# Side-chain swaps in a minibinder against a PadR family regulator

The target is a PadR family transcriptional regulator from Paraburkholderia, possibly a single domain of it: MPRKASQSTGATEAGVDAANKKIPVIGYALLGRLAHHDQTGYDLSLLMGPPKNYNWEASHSQIYPVLGALAEAGYVTFSHAAERNKKVYSLTDAGREALRAWVAEAPTPSPTRNEFNLKVFSLWLLPPEEAVDVITKQIALVEREIADIDAHLADAQRRYDVQFPVGADHHVFGLYSSVMFTRESRVFTLQWYRWMLDEYEKIPPSRKGARRQP

The starting binder is a helical miniprotein of 66 residues: DNAAVYEFQQSLAEALKNKDKKEALKIAEQYIKDLKAALGGDSEEDEEMIEEFADDLYDYIDANFD

Modelled complex:
């Protein structure tokens, strides 16, 4: 295929070389995982959800097609293991370079969404005790998420034979930093919810009864 | 869908935590059957992907009991 020739009918996706294919964000996430370890599609699917990843979740139904496309494009390769049809994926040099280039690019901005904060806007419609109950249930959920994140950090220390915190000169610094961002955002969220509960505690008893009436 | 995947992952994790291989295999077999019923008849590529997933899943389960 002449890369600069007039015969570039490169309009067909099948005739386009690997350098012309657009890698989805989930594809770069998979390349990043494979830069650390050779892994199966199922291993990767376990890494792409809570508590290991709250930021860009994907299921096996998204991951396996993307791995196939990455392999066809030459960004990953695979070998067969003892089990039939089991593929162990590895990052290629082309995949490593694509990942490096993508990491160096500015990210596309994305909107934030927070359903519970939308509910908070309208909490005044509930009696105070129901509002307190809603907030208290959210606190419990967030506390469980923090505990799960802490367990994941402990597992990561074992998997990488490291003690956290690590500095920026360690190859797992990005993993540590990303997980800690998630953890600390939950810690802040708890402080916010506890502040809200404190504000509900300040309601005079005479006014608490009035809020029970729609 | 994502809810079905989440329920599968939670159920499997619980069975593995309880060291219940028979239950883990039952969960996996049913989930793979449901995937094939929903997706596997559409193309040869889809069927090959489901078989790769199934092999990975069974190997993962076996590794938890060795």
């Amino acid at each position: 295929m002449p890369r600069k020739a007039s015969q570039s009918t490169g309009a067909t996706e099948a005739g386009v070389d690997a350098a012309n294919k657009k890698i989805p964000v989930i594809g770069y996430a998979l390349l990043g995982r494979l830069a650390h370890h050779d892994q199966t599609g199922y291993d990767l699917s376990l890494l792409m959800g809570p508590p290991k990843n709250y930021n860009w979740e994907a299921s096996h139904s998204q991951i396996y097609p993307v791995l196939g496309a990455l392999a066809e494009a030459g960004y990953v390769t695979f070998s067969h293991a003892a089990e039939r049809n089991k593929k162990v994926y590895s990052l290629t040099d082309a995949g490593r370079e694509a990942l490096r280039a993508w990491v160096a690019e500015a990210p596309t901005p994305s909107p934030t969404r927070n359903e519970f904060n939308l509910k908070v806007f309208s909490l005044w419609l509930l009696p105070p005790e129901e509002a307190v109950d809603v907030i208290t249930k959210q606190i419990a959920l967030v506390e469980r998420e923090i505990a799960d994140i802490d367990a994941h950090l402990a597992d990561a220390q074992r998997r990488y034979d490291v003690q956290f915190p690590v500095g920026a000169d360690h190859h797992v610094f990005g993993l540590y930093s990303s997980v800690m961002f998630t953890r600390e955002s939950r810690v802040f969220t708890l402080q916010w919810y506890r502040w809200m509960l404190d504000e509900y505690e300040k309601i005079p008893p005479s006014r608490k009864g009035a809020r029970r009436q729609p | 869908d994502n809810a079905a995947v989440y329920e599968f992952q939670q159920s499997l994790a619980e069975a593995l935590k309880n060291k219940d291989k028979k239950e883990a295999l039952k969960i996996a077999e049913q989930y793979i059957k449901d995937l094939k019923a929903a997706l596997g008849g559409d193309s040869e590529e889809d069927e090959e992907m489901i078989e790769e997933f199934a092999d990975d899943l069974y190997d993962y389960i076996d590794a938890n009991f060795d």

The site centres on the target's helical residues Tyr42, His60 and Tyr64. Around these rings lie the target's Glu57–Ser59 loop and its basic patch of Arg84, Lys86 and Lys87. The starting binder meets this surface mainly through helix 3.

All structures and binding effects described here are computed, not measured. Each variant is compared with the parent sequence, the best design up to that point. Residues belong to the binder unless assigned to the target.

## E52F + F53Y + D55F

In helix 3, Glu52 forms a salt bridge with target Lys87, Phe53 rests against target Tyr42, His60 and Tyr64, and Asp55 contacts target Arg84 and Asn85. With all three swapped, the variant scores far below the parent sequence. It has no reliable placement on the target, so new contacts cannot be described, and no single swap can be blamed.

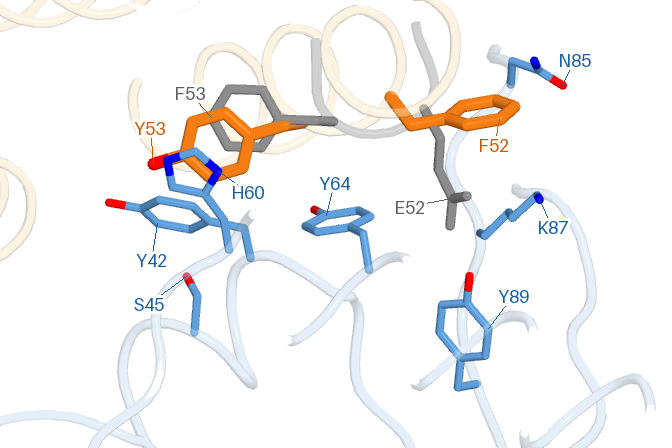
F53Y and E52F near target Tyr42, His60, Tyr64 and Lys87, with old side chains gray, new ones orange and target residues blue. Here and below, any dashes link polar atoms that lie close in one sampled model; the text counts only contacts that most of the models share.

## Q9N + L35A + E52K

Gln9 grazes target Ser45, Leu35 leans on target His60, and Glu52 pairs with target Lys87. Predicted binding is much weaker after these swaps, and the binding mode is uncertain. Repulsion between Lys52 and the target lysine is one plausible cause.

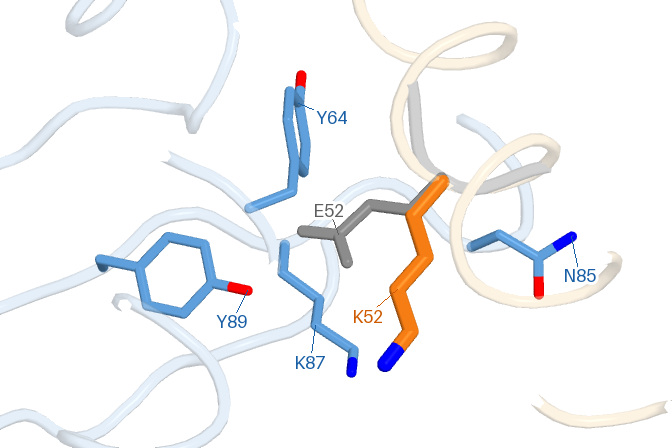
E52K, laid onto the parent's pose, beside target Tyr64, Lys87 and Tyr89.

## L12N + D55H

Leu12 in helix 1 only brushes target Tyr42, while Asp55 hydrogen-bonds to the backbone of target Asn85. This variant is far inferior by the score and yields no dependable complex. A polar residue at position 12 may disturb the binder's own packing.

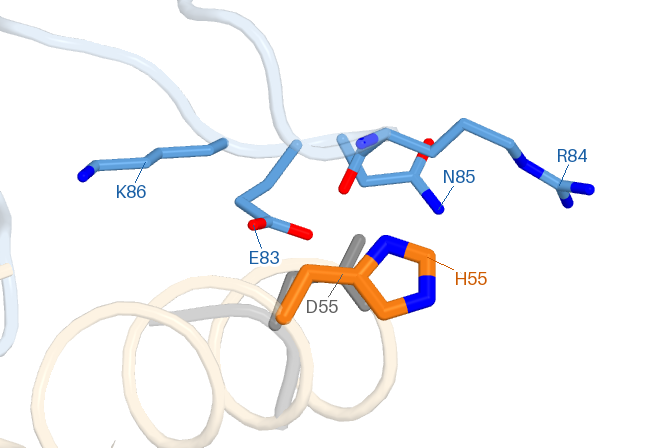
D55H, laid onto the parent's pose, near target Arg84, Asn85 and Lys86.

## D55G + L57F

Asp55 lies against target Arg84, and Leu57 against target Tyr42. The modelled interaction gets much weaker, with no settled arrangement. Glycine may destabilize helix 3, and phenylalanine may be too bulky for position 57.

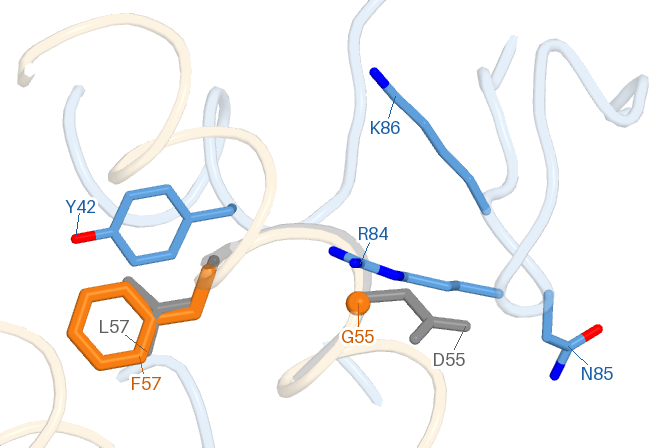
D55G and L57F with target Tyr42, Arg84, Asn85 and Lys86.

## E48D + L57V

Both swaps shorten helix 3 side chains: Glu48 has no lasting target contact, and Leu57 touches target Tyr42. Predicted binding is essentially unchanged, and the parent sequence stays. Val57 keeps the tyrosine contact and Phe8 joins it, suggesting that a smaller aliphatic group suffices.

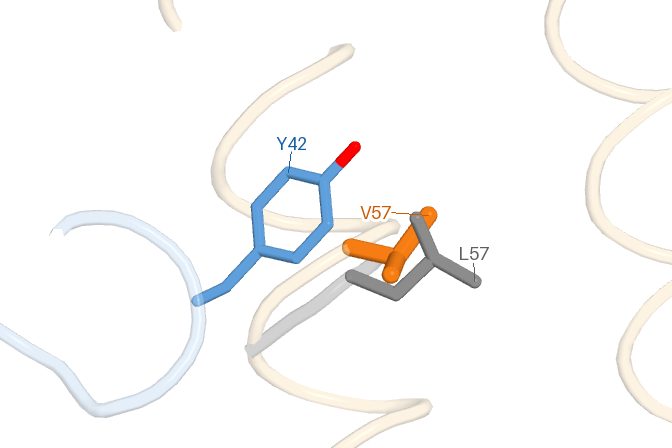
L57V beside target Tyr42.

## M49L + L57Q

Met49 in helix 3 covers target Tyr64 and Pro65, while Leu57 meets target Tyr42. The variant scores far below its parent and cannot be placed with confidence. Polar glutamine may be a poor substitute against the tyrosine ring, though this pair alone cannot separate the swaps.

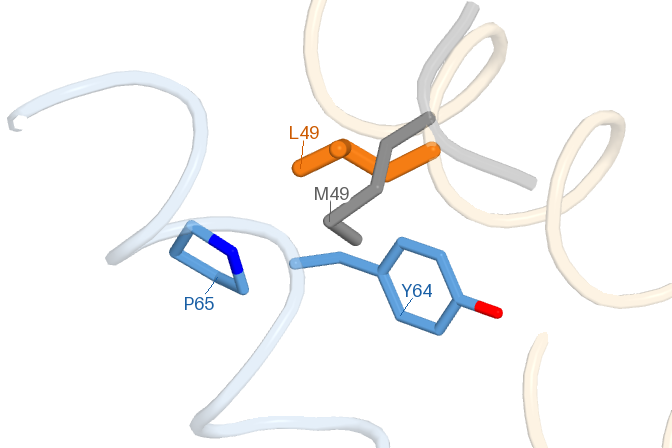
M49L with target Tyr64 and Pro65.

## E51H + E52Y

Glu51 makes no persistent target contact, whereas Glu52 engages target Tyr64 and Lys87 and hydrogen-bonds to target Tyr89. Predicted binding is reduced. The new contacts are uncertain, but neutral tyrosine cannot keep the salt bridge, which may account for the loss.

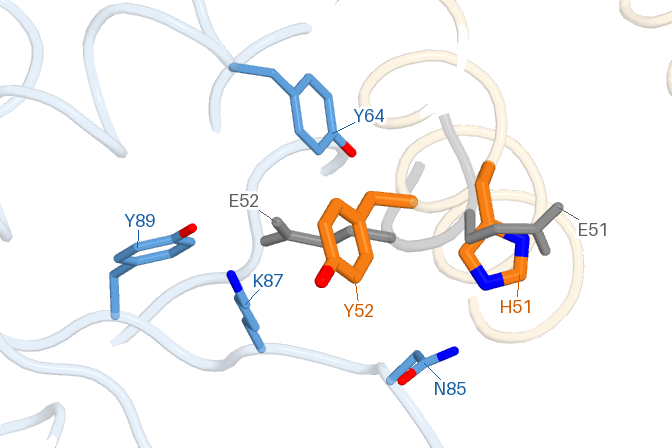
E52Y and E51H near target Tyr64, Lys87 and Tyr89.

## L35Q + F53V

Leu35 and Phe53 both touch target His60, and Phe53 also reaches target Tyr42 and Tyr64. By the score, the variant is far inferior. No convincing complex emerges, perhaps because both swaps remove nonpolar surface from the centre of the interface.

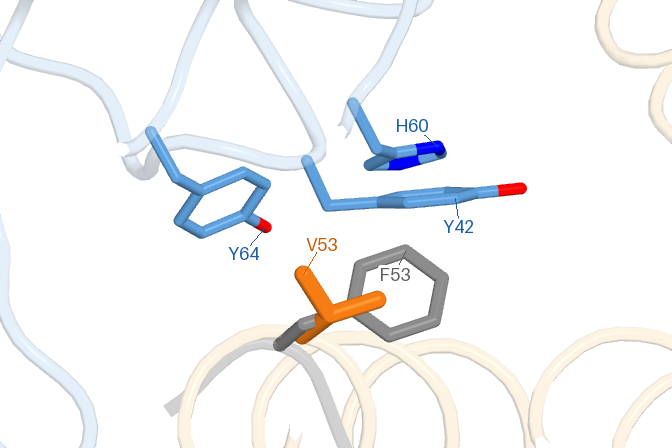
F53V among target Tyr42, His60 and Tyr64.

## D34V + M49L

Asp34 in helix 2 has no steady partner on the target, while Met49 sits on target Tyr64 and Pro65. The variant scores about level with the parent sequence and is not carried forward. Leu49 preserves both contacts, which points to L57Q as the likelier problem in M49L + L57Q.

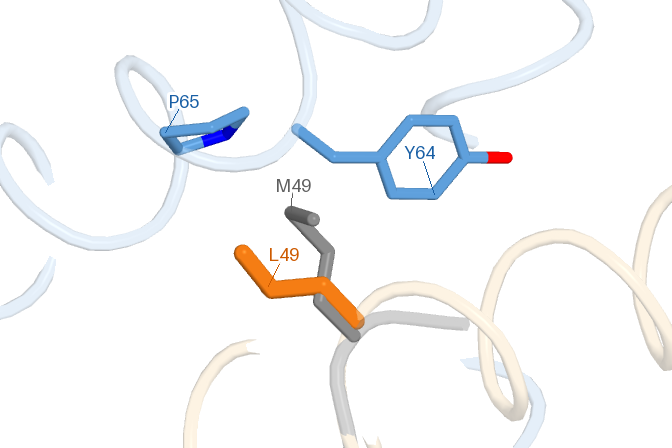
M49L beside target Tyr64 and Pro65.

## M49E + F53Y

Met49 and Phe53 both lie against target Tyr64. When they are swapped, the modelled interaction gets weaker and its geometry becomes doubtful. A carboxylate and an extra hydroxyl may be costly to bury at these nonpolar contacts.

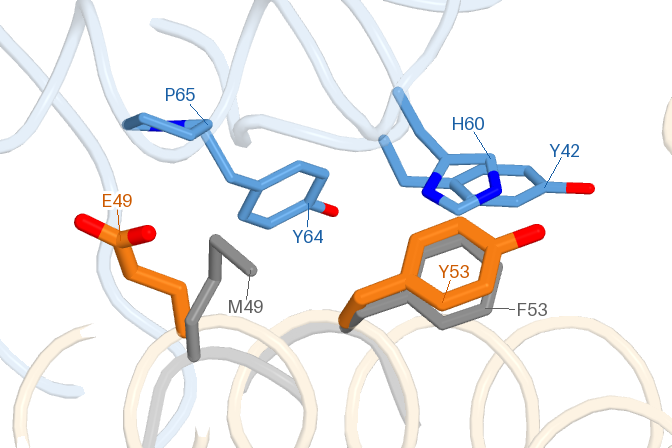
F53Y and M49E with target Tyr42, His60, Tyr64 and Pro65.

## F53N + D55Y

Phe53 faces the target's central rings, and Asp55 adjoins target Arg84. Predicted binding is greatly reduced, leaving no trustworthy pose. A small amide probably cannot replace the phenyl ring, although Tyr55 may also contribute.

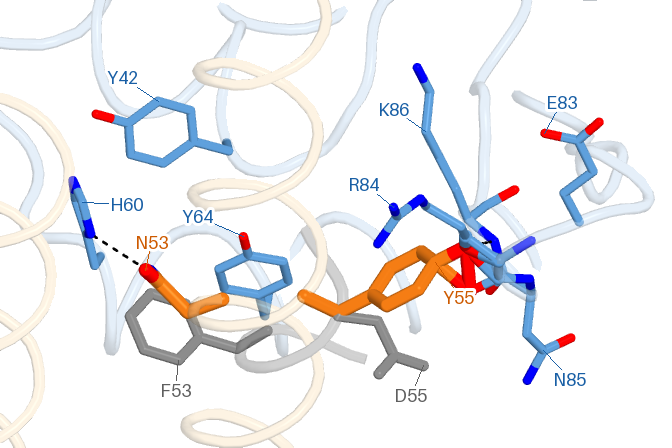
F53N and D55Y near target Tyr42, His60, Tyr64 and Arg84.

## L35V + E52G + Y60E

Leu35 touches target His60, Glu52 bridges to target Lys87, and Tyr60 in helix 3 covers target Tyr42 and Leu46. The result scores far below the parent sequence, and its placement is unresolved. Losing a salt bridge and an aromatic contact together is a likely burden.

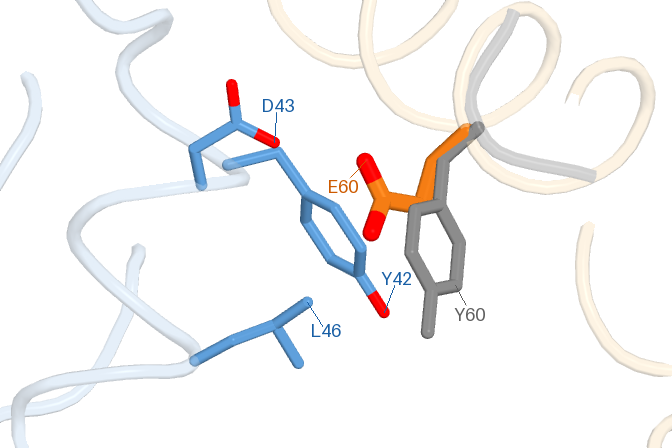
Y60E, laid onto the parent's pose, with target Tyr42, Asp43 and Leu46.

## N2E + S43D + F53A

Asn2 in helix 1 and Ser43 in a loop lack stable target contacts, while Phe53 spans the target's central rings. Predicted binding is much weaker. No firm pose is available, but a cavity left by alanine is the simplest explanation.

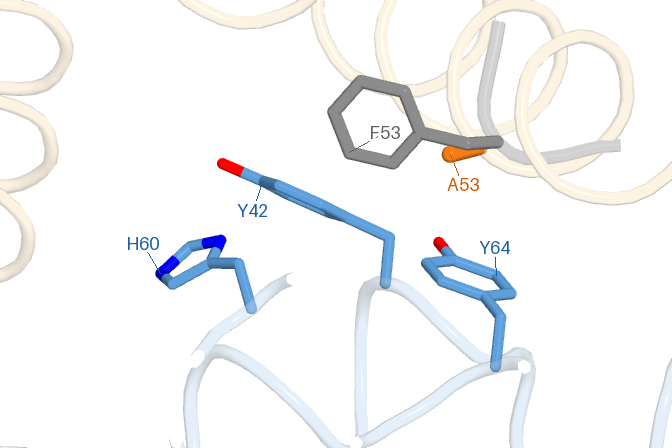
F53A among target Tyr42, His60 and Tyr64.

## A3E + V5S + L35F

In helix 1, Ala3 has no regular target contact and Val5 touches target Ser59; in helix 2, Leu35 meets target His60. The variant is superior by the score and becomes the parent sequence.

Phe35 now reaches target Ser61 and Tyr64 as well as His60. Ser5 keeps the old contact and adds a hydrogen bond to target His60, while Glu3 remains unengaged. Phe8 and Gln9 also settle against that histidine, and Asn2 hydrogen-bonds to the backbone of target Ser59. The larger ring and small hydroxyl probably enclose the histidine more snugly, though their shares cannot be separated.

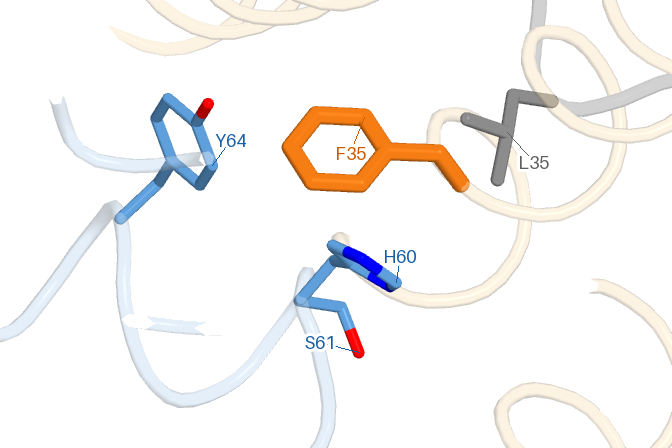
L35F with target His60, Ser61 and Tyr64.

## Q9E + D55N

In the new parent, Gln9 rests on target His60, and Asp55 only skims target Asn85 and Lys86. Predicted binding is improved, and both swaps are kept.

Glu9 adds a hydrogen bond to target His60, and Asn55 lies against target Arg84. Elsewhere, Asp1 hydrogen-bonds to target Ser59 and Ser61, and Asp62 forms a salt bridge with target Arg84. A carboxylate is a good acceptor for a histidine NH, which may explain part of the gain. Position 55 apparently does not need its charge.

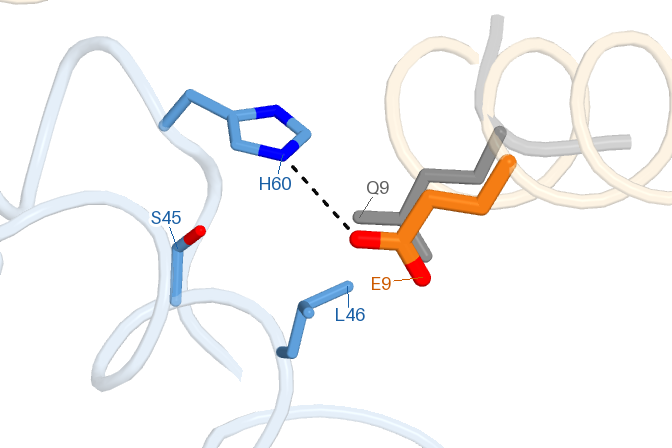
Q9E near target Ser45, Leu46 and His60.

## E9L + F53L

Glu9 hydrogen-bonds to target His60, which Phe53 also touches. The modelled interaction gets far weaker, so the parent sequence stands. Without a reliable pose the cause is uncertain, but leucine offers neither the acceptor of glutamate nor the flat face of phenylalanine.

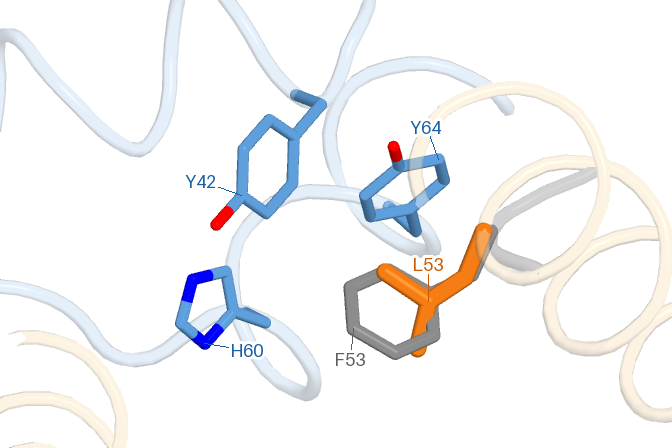
F53L, laid onto the parent's pose, among target Tyr42, His60 and Tyr64.

## N2L + I50T

Asn2 hydrogen-bonds to the backbone of target Ser59, and Ile50 in helix 3 has no sustained target contact. This variant scores above its parent, and both swaps are retained.

Leu2 gives up the hydrogen bond and lies along target Glu57, Ala58 and Ser59. Tyr58 gains contact with target Arg84, and Asp59 with target Lys86. Broader packing on the loop may outweigh the lost bond. Thr50 does not engage the target, so contacts cannot explain any part it plays.

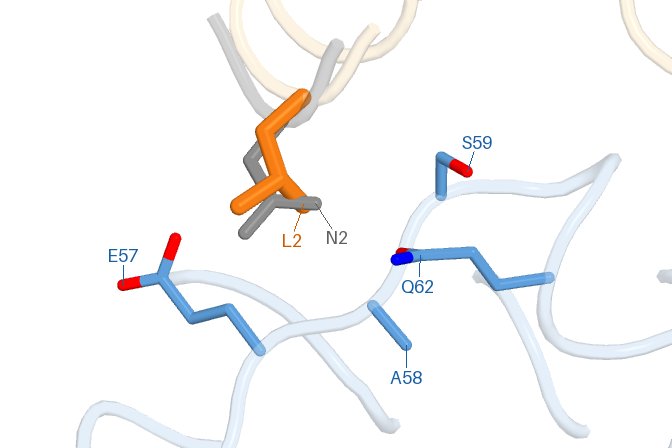
N2L beside target Glu57, Ala58, Ser59 and Gln62.

## N2L + A3E + V5S + Q9E + L35F + I50T + D55N

The best design overall combines these swaps: DLEASYEFEQSLAEALKNKDKKEALKIAEQYIKDFKAALGGDSEEDEEMTEEFANDLYDYIDANFD

Its predicted binding is far stronger than that of the starting binder, and its interface is modelled with confidence.

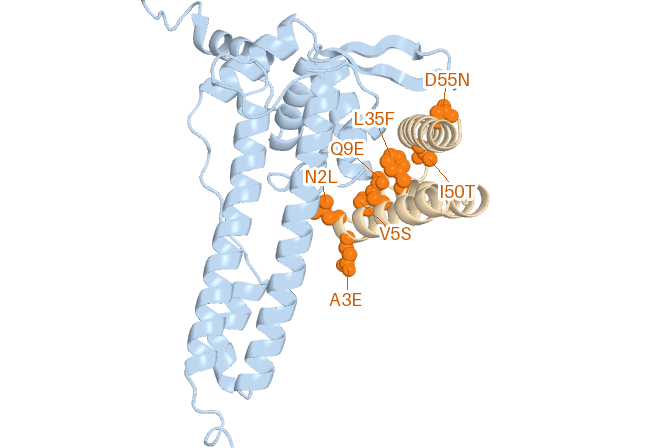
The final complex, with the target pale blue, the binder pale orange and side chains that differ from the start as orange spheres.

## What the target wants from a binder

The predictions favor a nonpolar centre against target Tyr42, His60 and Tyr64, built from Phe53 and Phe35 and flanked by Tyr60. Methionine or leucine suits position 49, and leucine or valine suits position 57. Around target His60, the favored design supplies hydrogen bonds from Ser5, Glu9 and Tyr31, while Asp1 and Leu2 engage the adjoining loop. Acidic Glu52, Asp59 and Asp62 pair with target Lys87, Lys86 and Arg84, respectively.

The predictions argue most consistently against replacing Phe53, even with tyrosine or leucine, and against removing the carboxylate of Glu52. They also disfavor variants with small or polar residues at position 35, polar residues at 12, 49 or 57, and rings or glycine at 55, where aspartate or asparagine fits. Because every swap is tested alongside others, these preferences are inferences from combinations.